The target is TraB.

Target sequence: MASTPNSLNPTGPAPKMMPEGSRKVCVLNGSRQLDQVVKGEWMTIKVLPENGLPKGIYQLAEATKPDTGKDGKESAYTGQVLHVDSKAVYQLSGKGIVEHSRSAFADLEAKGDQIVAGRTYTVGYVNGKGTARPGQAASLAQQQQRSASKGGGISL

Starting nanobody, numbered sequentially like the target: QVQLQESGGGLVQAGGSLRLSCAAAGRTSSLDSVGWFRQAPGKEREFVGTMILLNGATYYADSVKGRFIISRDNAKNTVYLQMNSLKPEDTAVYYCAADEDGIVYSGDADYWGQGTQVTVSS

Computed backbone of the complex, before any changes:
């Protein structure tokens, strides 16, 4: 049996930093692509509407878990949903990506609402329980009034 | 919800060919990939190959590369596994699997079929 090329030349720096199965979202050219590392290469898995998301390359592996508000502390995260999968919802919040359990959106889904990538949500946490609500399911008029109000944002 | 149904298994002589089908029903538009696994008696289930549904790209286990070909018919919501140059070592129950959150190449897919037996006689 012939040996593989990998066994013959293991020199220098590692050729790849991202683990097999890692995913990224690329917002470019009017679309939003889900890519995944397959056999050492990035492969496009899904192409979806941009939905007003900021252009960029978003590494889902860089997402952080939310502070879920243990010991009576509360936290909240506001921003556009970047990506939805079967177990998690990824949200742009502040300078980063937050990975919420999909269960934080369960009340919305029970009412028949879909989780919409590109839409702004606020996900609040109290005692380990997350609850999402649309932050700005606003008409244009509501958006204009909201941008004129400095006190409307969530800063904690 | 997606249901998967394999068909096309049977007995074939070594060196022969067989084509398996995986018919998908339900909300199939949510699927990212469909793949094939196999399990011989007393052994762990092993990956055979997968297809990315967006563009039809395919990936195979080394043991079947060059002999097995995954294809599809979108009108029938069906993925096929063409198995050529079959060996007795290919004898197994073959499973179709599908995933909504990426590529099926591990044993943790979202949906599984019930399996179809392939027996390769020497």
């Amino acid at each position: 049996m012939a040996s593989t090329p990998n066994s013959l030349n293991p020199t220098g720096p590692a050729p790849k930093m991202m683990p097999e199965g890692s995913r990224k979202v690329c917002v470019l050219n009017g679309s939003r692509q889900l890519d995944q590392v397959v056999k050492g290469e990035w492969m496009t898995i899904k192409v979806l509407p941009e939905n007003g998301l900021p252009k960029g390359i978003y590494q889902l592996a860089e997402a952080t878990k939310p502070d879920t508000g243990k010991d009576g502390k509360e936290s909240a995260y506001t921003g556009q949903v970047l990506h939805v999968d079967s177990k998690a919802v990824y949200q742009l919040s502040g300078k980063g990506i937050v990975e919420h359990s999909r269960s934080a959106f369960a009340d919305l889904e029970a009412k028949g609402d879909q989780i919409v990538a590109g839409r702004t949500y606020t996900v609040g946490y109290v005692n380990g329980k997350g609850t999402a609500r649309p932050g700005q399911a606003a008409s244009l008029a509501q958006q204009q009034q909201r941008s004129a109000s400095k006190g409307g944002g969530i800063s904690l | 919800q997606v249901q998967l149904q394999e068909s096309g298994g049977g007995l074939v002589q070594a060196g022969g060919s067989l084509r398996l089908s995986c018919a998908a029903a339900g909300r199939t538009s949510s699927l990212d990939s469909v793949g094939w696994f196999r399990q011989a008696p007393g052994k762990e289930r092993e990956f055979v190959g997968t297809m990315i549904l967006l563009n039809g790209a395919t990936y195979y286990a080394d043991s079947v590369k060059g002999r097995f070909i995954i294809s599809r018919d979108n009108a029938k919501n069906t993925v096929y596994l063409q198995m050529n140059s079959l060996k007795p070592e290919d004898t197994a129950v073959y499973y179709c699997a599908a995933d909504e959150d990426g590529i099926v190449y591990s044993g943790d897919a979202d949906y599984w079929g019930q399996g179809t037996q392939v027996t390769v006689s020497s």

Every structure and effect reported here comes from computational prediction, and none has been measured.

Round 1 tests Tyr59Trp/Asp101Ile in the binder. Tyr59, in CDR2, rests on the target's Val38 and Met43. Asp101, in CDR3, lies against target Asp85, despite their shared charge, and hydrogen-bonds to Ser86, including its backbone. Predicted binding after the pair deteriorates sharply, and no reliable complex emerges. Isoleucine cannot make side-chain hydrogen bonds and tryptophan needs more room, so either could be responsible.

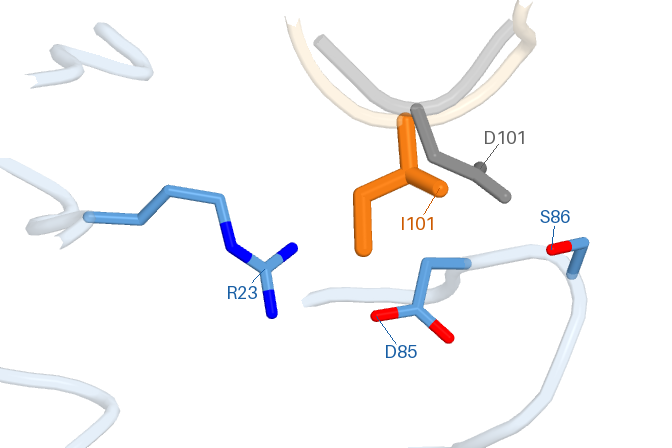
Asp101Ile beside target Arg23, Asp85 and Ser86, with the old side chain gray, the new one orange and target residues blue. Dashes in these pictures mark polar contacts in a single prediction; a bond that most other predictions lack is treated as absent in the text.

Round 2 tests Ile52Met/Asn55Ser/Ile103Leu. In CDR2, Ile52 touches target Ile45 and Asn55 grazes Thr44. In CDR3, Ile103 covers target Gln36, Val38 and Ile45, and makes a backbone hydrogen bond to Gln36. The mutations render the binder much less potent in the prediction, with no dependable pose. Each is chemically mild, but both isoleucines lose their beta branching, which may spoil the fit around Ile45.

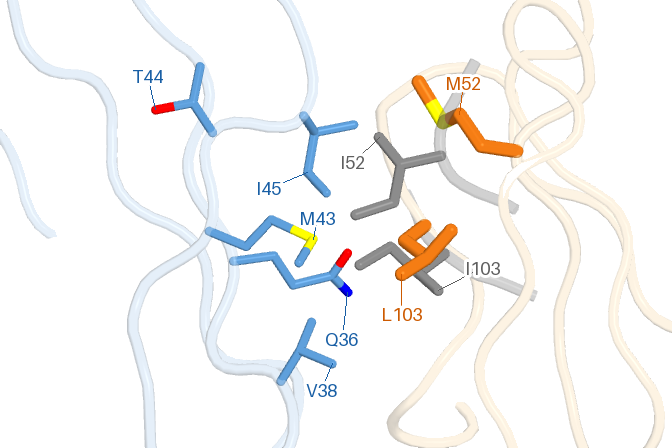
Ile103Leu and Ile52Met with target Gln36, Val38, Met43, Thr44 and Ile45.

Round 3 looks at Asp101Trp/Tyr105Lys/Asp110Met, all in CDR3. Asp101 bonds to target Ser86, Tyr105 leans on Glu20, and Asp110 only brushes Ser86. The predicted call is a large reduction in binding, and the binder's placement becomes uncertain. Losing both acids and adding a lysine changes the loop's charge considerably, though no single mutation can be blamed.

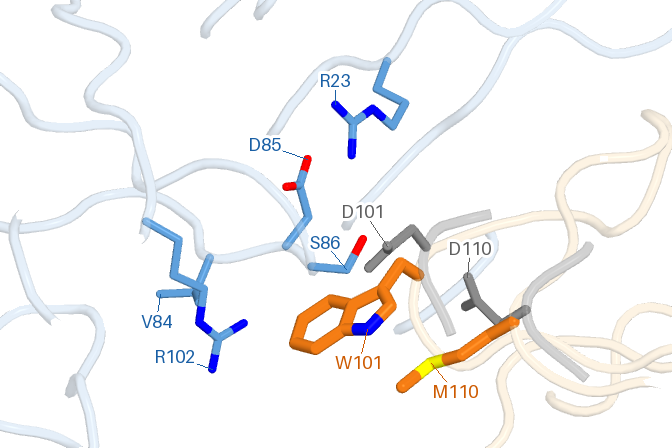
Asp101Trp and Asp110Met with target Arg23, Val84, Asp85, Ser86 and Arg102.

Round 4 tests Val34Met, at a CDR1 position that has no lasting contact with TraB. Modelled binding remains comparable. The methionine also stays clear of the target, which probably explains the tolerance. The starting design remains the current lead.

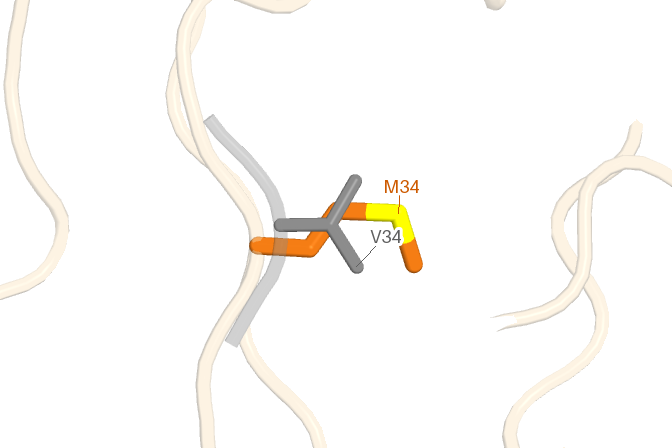
Val34Met, with no target residue near enough to be drawn.

Round 5 tests Asp32Arg. This CDR1 aspartate sits against target Ile45 and forms a salt bridge with Lys46. The mutation is predicted to make the binder far less potent, and no trustworthy pose is found. The likely cause is charge reversal, which puts a long cationic side chain where the lysine had an acidic partner.

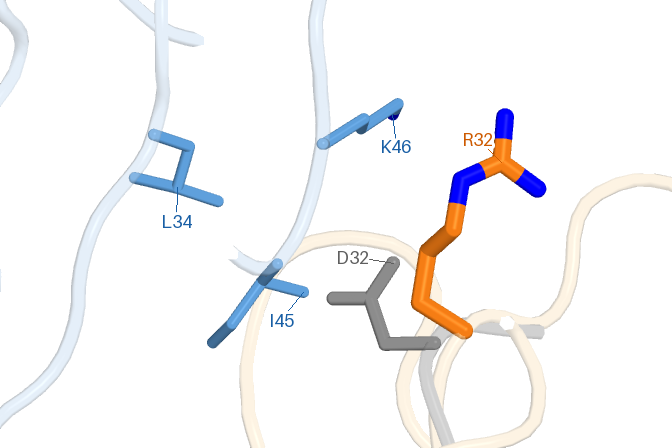
Asp32Arg with target Leu34, Ile45 and Lys46.

Round 6 examines Asp101Tyr/Tyr105Gln, replacing the CDR3 residues that meet target Asp85 and Ser86 at one site and Glu20 at the other. The prediction is reduced binding, without a well-defined complex. Tyrosine may be too long to reproduce the aspartate's hydrogen bonds, while glutamine lacks the broad face of a ring. The pairing leaves their shares unresolved.

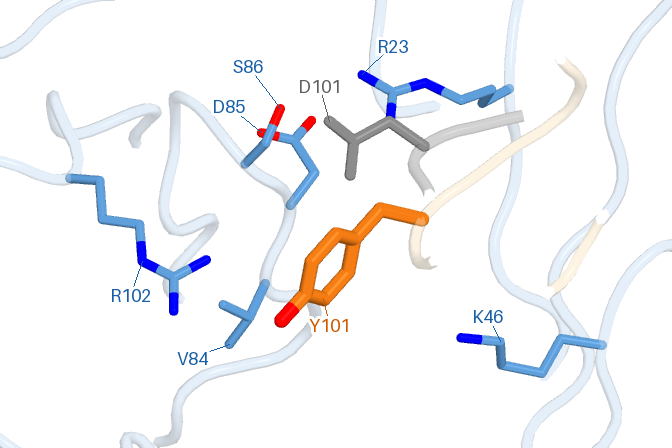
Asp101Tyr with target Arg23, Lys46, Val84, Asp85, Ser86 and Arg102.

Round 7 tests Ile52Val/Asp101Gly, shortening the binder side chains that touch target Ile45 and the Asp85–Ser86 loop, respectively. Computed binding deteriorates, and the pose is unreliable. Glycine removes the like-charge pairing with Asp85, but also any side-chain bond to Ser86, and it may loosen CDR3. A contribution from the valine cannot be excluded.

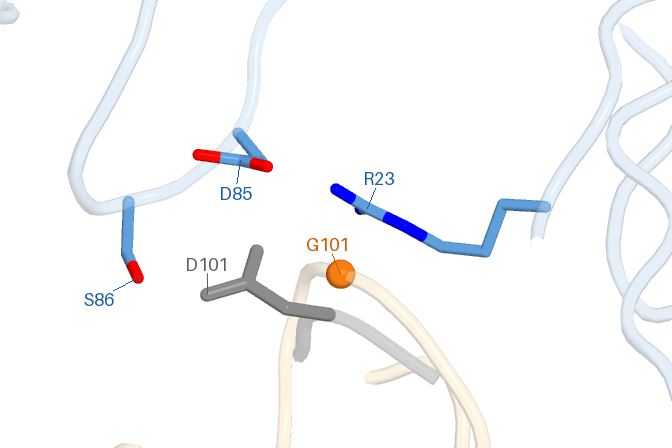
Asp101Gly with target Arg23, Asp85 and Ser86.

Round 8 tests Ile103Lys, at the binder position spanning target Gln36, Val38 and Ile45. The mutation leaves the binder less potent by prediction, with no convincing docked arrangement. Val38 and Ile45 offer a nonpolar surface, which would poorly compensate a lysine for the water its charge gives up.

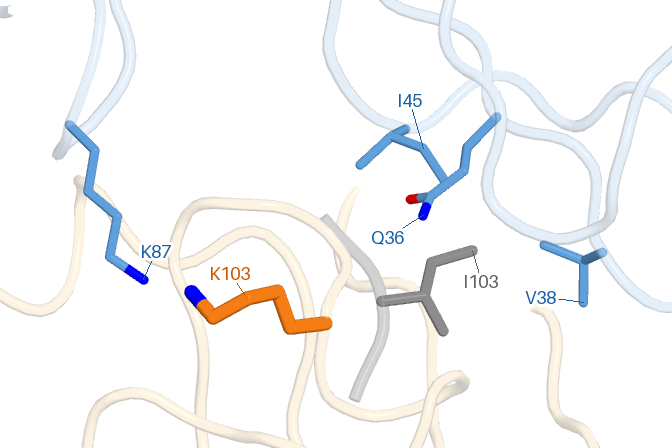
Ile103Lys, laid onto the earlier design's pose, with target Gln36, Val38, Ile45 and Lys87.

Round 9 looks at Ser29Phe/Tyr59Glu. Ser29, in CDR1, has no consistent target contact, while Tyr59 lies on Val38 and Met43. The predicted call is enhanced binding. Phe29 stays off the target, and Glu59 keeps the tyrosine's partners. Elsewhere, binder Asp62 gains a salt bridge with target Lys39, and binder Asp32 settles against Lys46. An acid plausibly suits the neighborhood of Lys39, although an indirect effect of Phe29 is possible. Both mutations carry forward in the current lead.

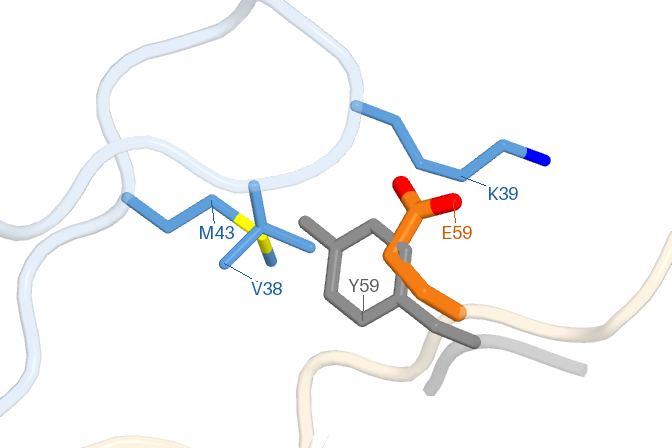
Tyr59Glu with target Val38, Lys39 and Met43.

Round 10 tests Asp32Glu/Asp101Tyr. Asp32 contacts target Ile45 and pairs with Lys46. Asp101 holds its place at Asp85 and Ser86, and in the current lead also has a backbone hydrogen bond to target Arg23. Predicted binding deteriorates severely, and the binder has no dependable position. Both side chains grow, which could disturb polar contacts that rely on aspartate's short reach.

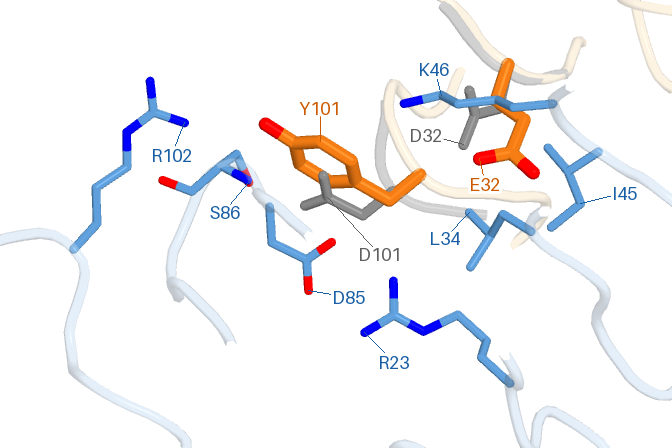
Asp101Tyr and Asp32Glu, laid onto the earlier design's pose, with target Arg23, Leu34, Ile45, Lys46, Asp85, Ser86 and Arg102.

Round 11 tests Asp32Glu alone, lengthening the acid that meets target Ile45 and Lys46. This is predicted to render the binder less potent. Glu32 keeps those contacts, salt bridge included, but binder Leu54 loses touch with target Thr44. The extra methylene may nudge the neighboring loop, so length appears to matter as well as charge. The steeper fall in round 10 suggests that Asp101Tyr does additional harm.

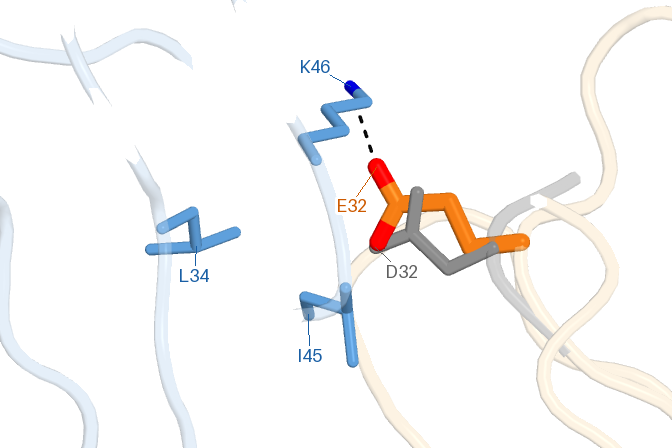
Asp32Glu with target Leu34, Ile45 and Lys46.

Round 12 examines Asn55Gly, at a CDR2 residue with no persistent target contact in the current lead. The prediction is greatly reduced binding, with no reliable pose. Contacts do not explain this. The asparagine may help hold the shape of CDR2, a role the serine in round 2 might also have failed to fill.

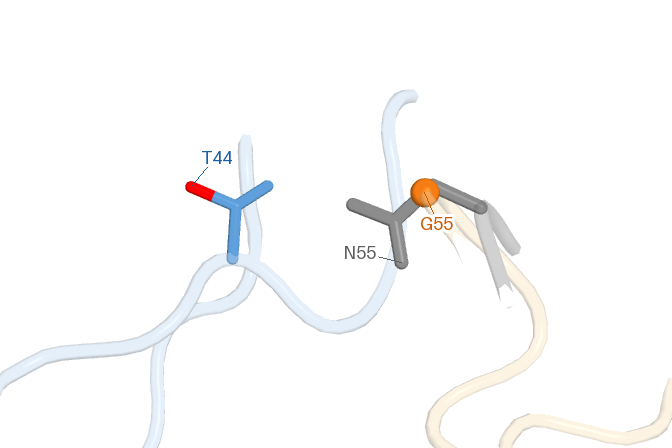
Asn55Gly beside target Thr44.

Round 13 tests Asp101Ala/Ile103Arg. Asp101 engages target Arg23, Asp85 and Ser86, and Ile103 sits on Gln36, Val38 and Ile45. Modelled binding deteriorates heavily, and the complex is poorly defined. Alanine offers no side-chain hydrogen bond, and arginine brings charge to the nonpolar patch, as lysine did in round 8. Both could contribute.

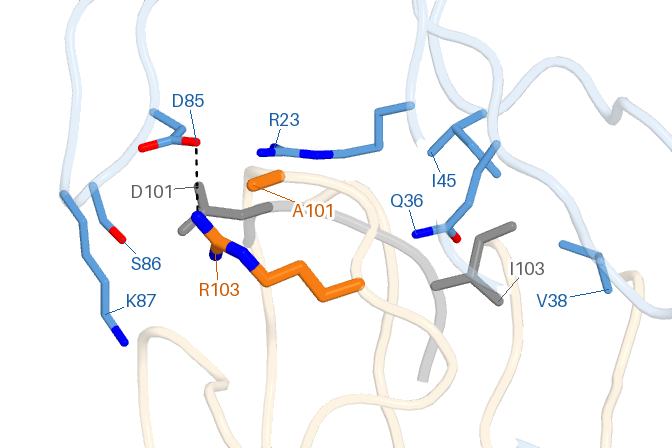
Asp101Ala and Ile103Arg with target Arg23, Gln36, Val38, Ile45, Asp85, Ser86 and Lys87.

Round 14 tests Glu100Gly, at a CDR3 residue that only skims target Lys46 and Ser86. The mutation makes the binder less potent in the prediction. Gly100 still grazes Lys46, but binder Asp110 loses a salt bridge with target Lys87, and binder Asp32 fits less closely against Lys46. These losses elsewhere suggest that the glutamate helps organize the loop, and its charge may also suit the nearby lysines.

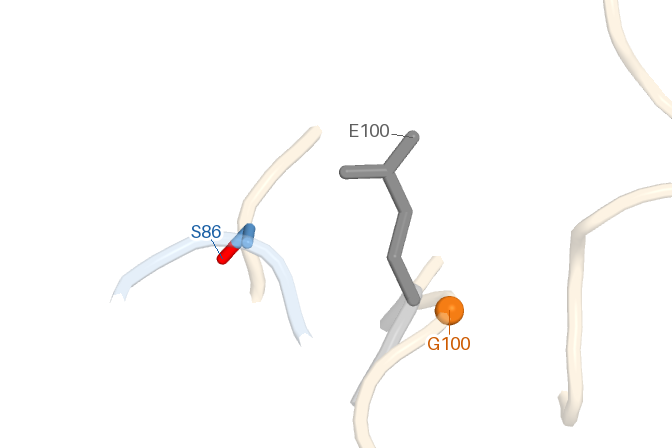
Glu100Gly beside target Ser86.

Round 15 looks at Tyr105Lys. In the current lead, this CDR3 ring lies across target Glu20, Val38 and Lys39. The predicted call is a steep reduction in binding, and no credible pose remains. Although lysine could in principle pair with Glu20, it gives up the ring's flat surface and brings positive charge toward Lys39. The result here and those of rounds 3 and 6 fit a preference for the ring.

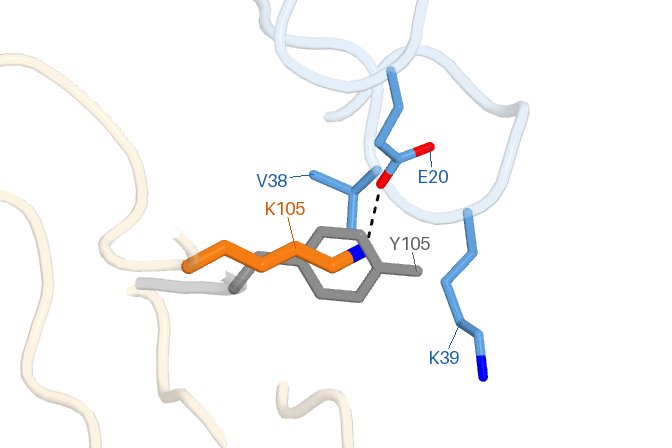
Tyr105Lys with target Glu20, Val38 and Lys39.

Round 16 tests Val34Met/Leu54Phe/Asp99Lys. Leu54, in CDR2, lies along target Thr44, Ile45 and Lys46, while Val34 and the CDR3 residue Asp99 make no regular target contact. Predicted binding improves greatly. Phe54 contacts Ile45, Lys46 and Val47, and Met34 and Lys99 remain off the target. Binder Lys65 no longer sits near the like-charged target Lys39, while Asp32's close fit with Lys46 and Asp101's backbone bond to Arg23 are lost.

A broader ring on the target strand is a plausible explanation, and Val34Met alone changed little in round 4. However, Lys99 could act through loop shape, so the credit cannot be assigned. All three mutations enter the current lead.

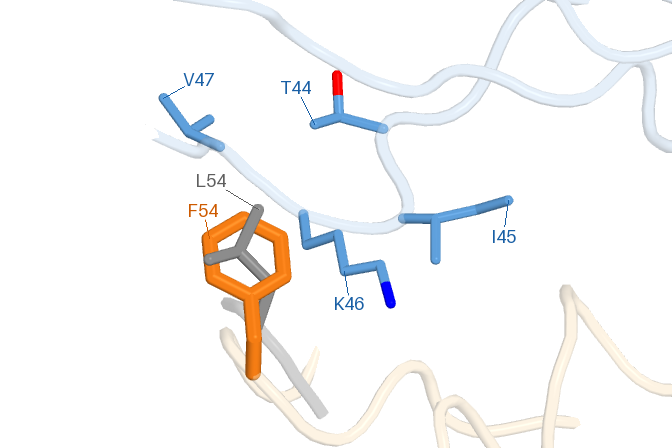
Leu54Phe with target Thr44, Ile45, Lys46 and Val47.

Round 17 tests Ile52Thr, where the binder's isoleucine now rests on target Met43 and Ile45. The mutation is predicted to render the binder more potent. Thr52 only brushes Met43, Thr44 and Ile45, while binder Asp32 regains its fit against Lys46 and binder Lys65 returns to the vicinity of Lys39. Direct contacts do not account for the gain, though a small polar residue may let its neighbors seat better. Similarly sized valine accompanied a loss in round 7, but alongside Asp101Gly and in an earlier background. Thr52 joins the current lead.

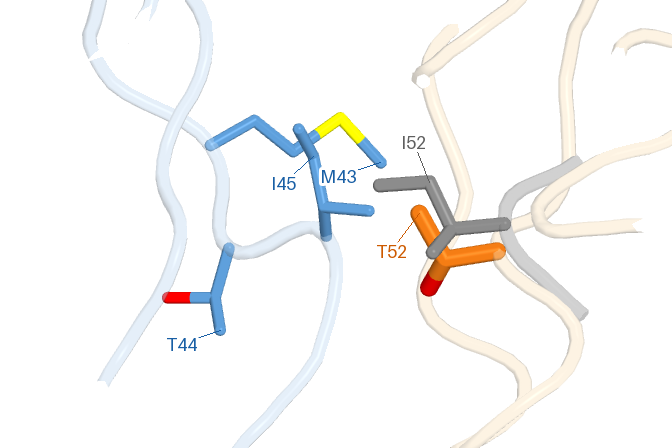
Ile52Thr with target Met43, Thr44 and Ile45.

Round 18 examines Phe54Tyr, at the binder ring that now extends along target Thr44, Ile45, Lys46 and Val47. The prediction is essentially unchanged binding. Tyr54 keeps Lys46 and Val47 but no longer rests on Thr44 or Ile45. The site seems to accept either ring, with no evident benefit from the hydroxyl, and Phe54 is retained.

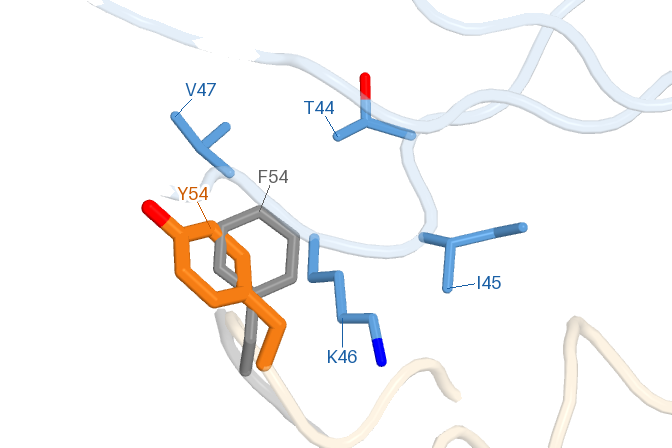
Phe54Tyr with target Thr44, Ile45, Lys46 and Val47.

The best design overall is the one from round 17, carrying Ser29Phe/Val34Met/Ile52Thr/Leu54Phe/Tyr59Glu/Asp99Lys. It has a confidently modelled interface and is predicted to bind far better than the start.

Final sequence: QVQLQESGGGLVQAGGSLRLSCAAAGRTFSLDSMGWFRQAPGKEREFVGTMTLFNGATEYADSVKGRFIISRDNAKNTVYLQMNSLKPEDTAVYYCAAKEDGIVYSGDADYWGQGTQVTVSS

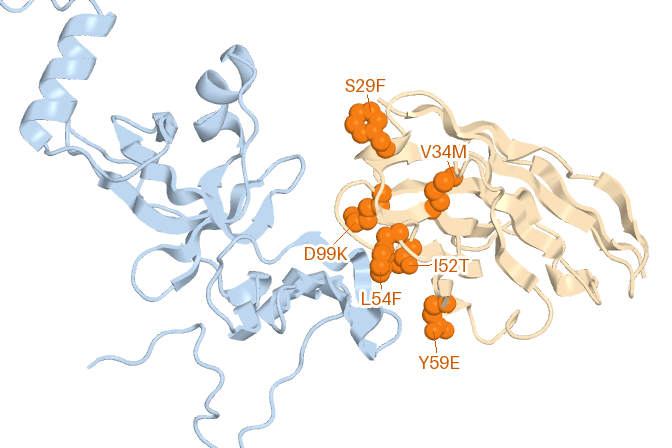
The whole final complex, with TraB pale blue, the binder pale orange and side chains that differ from the start as orange spheres.

The predictions favor a binder that covers the exposed strands of TraB with nonpolar side chains and meets the flanking lysines with acids. Binder Ile103 covers target Val38, Met43 and Ile45 while keeping its backbone bond to Gln36. An aromatic ring at binder position 54 suits the strand from Thr44 to Val47, threonine is preferred to isoleucine at 52, and Tyr105 spans target Glu20, Val38 and Lys39.

Target Lys46 is best served by the short acid Asp32. Target Lys39 forms salt bridges with binder Glu59 and framework Asp62 in the final model, plus a backbone hydrogen bond with framework Tyr60. Binder Asp101 is worth keeping for its bonds to Ser86, despite neighboring Asp85: every design that replaced it has weaker predicted binding, although it was never mutated alone.

The predictions disfavor positive charge at binder positions 32, 103 and 105, a longer acid at 32, and glycine at 55 or 100, where residues with little direct contact appear to support the loops that meet TraB.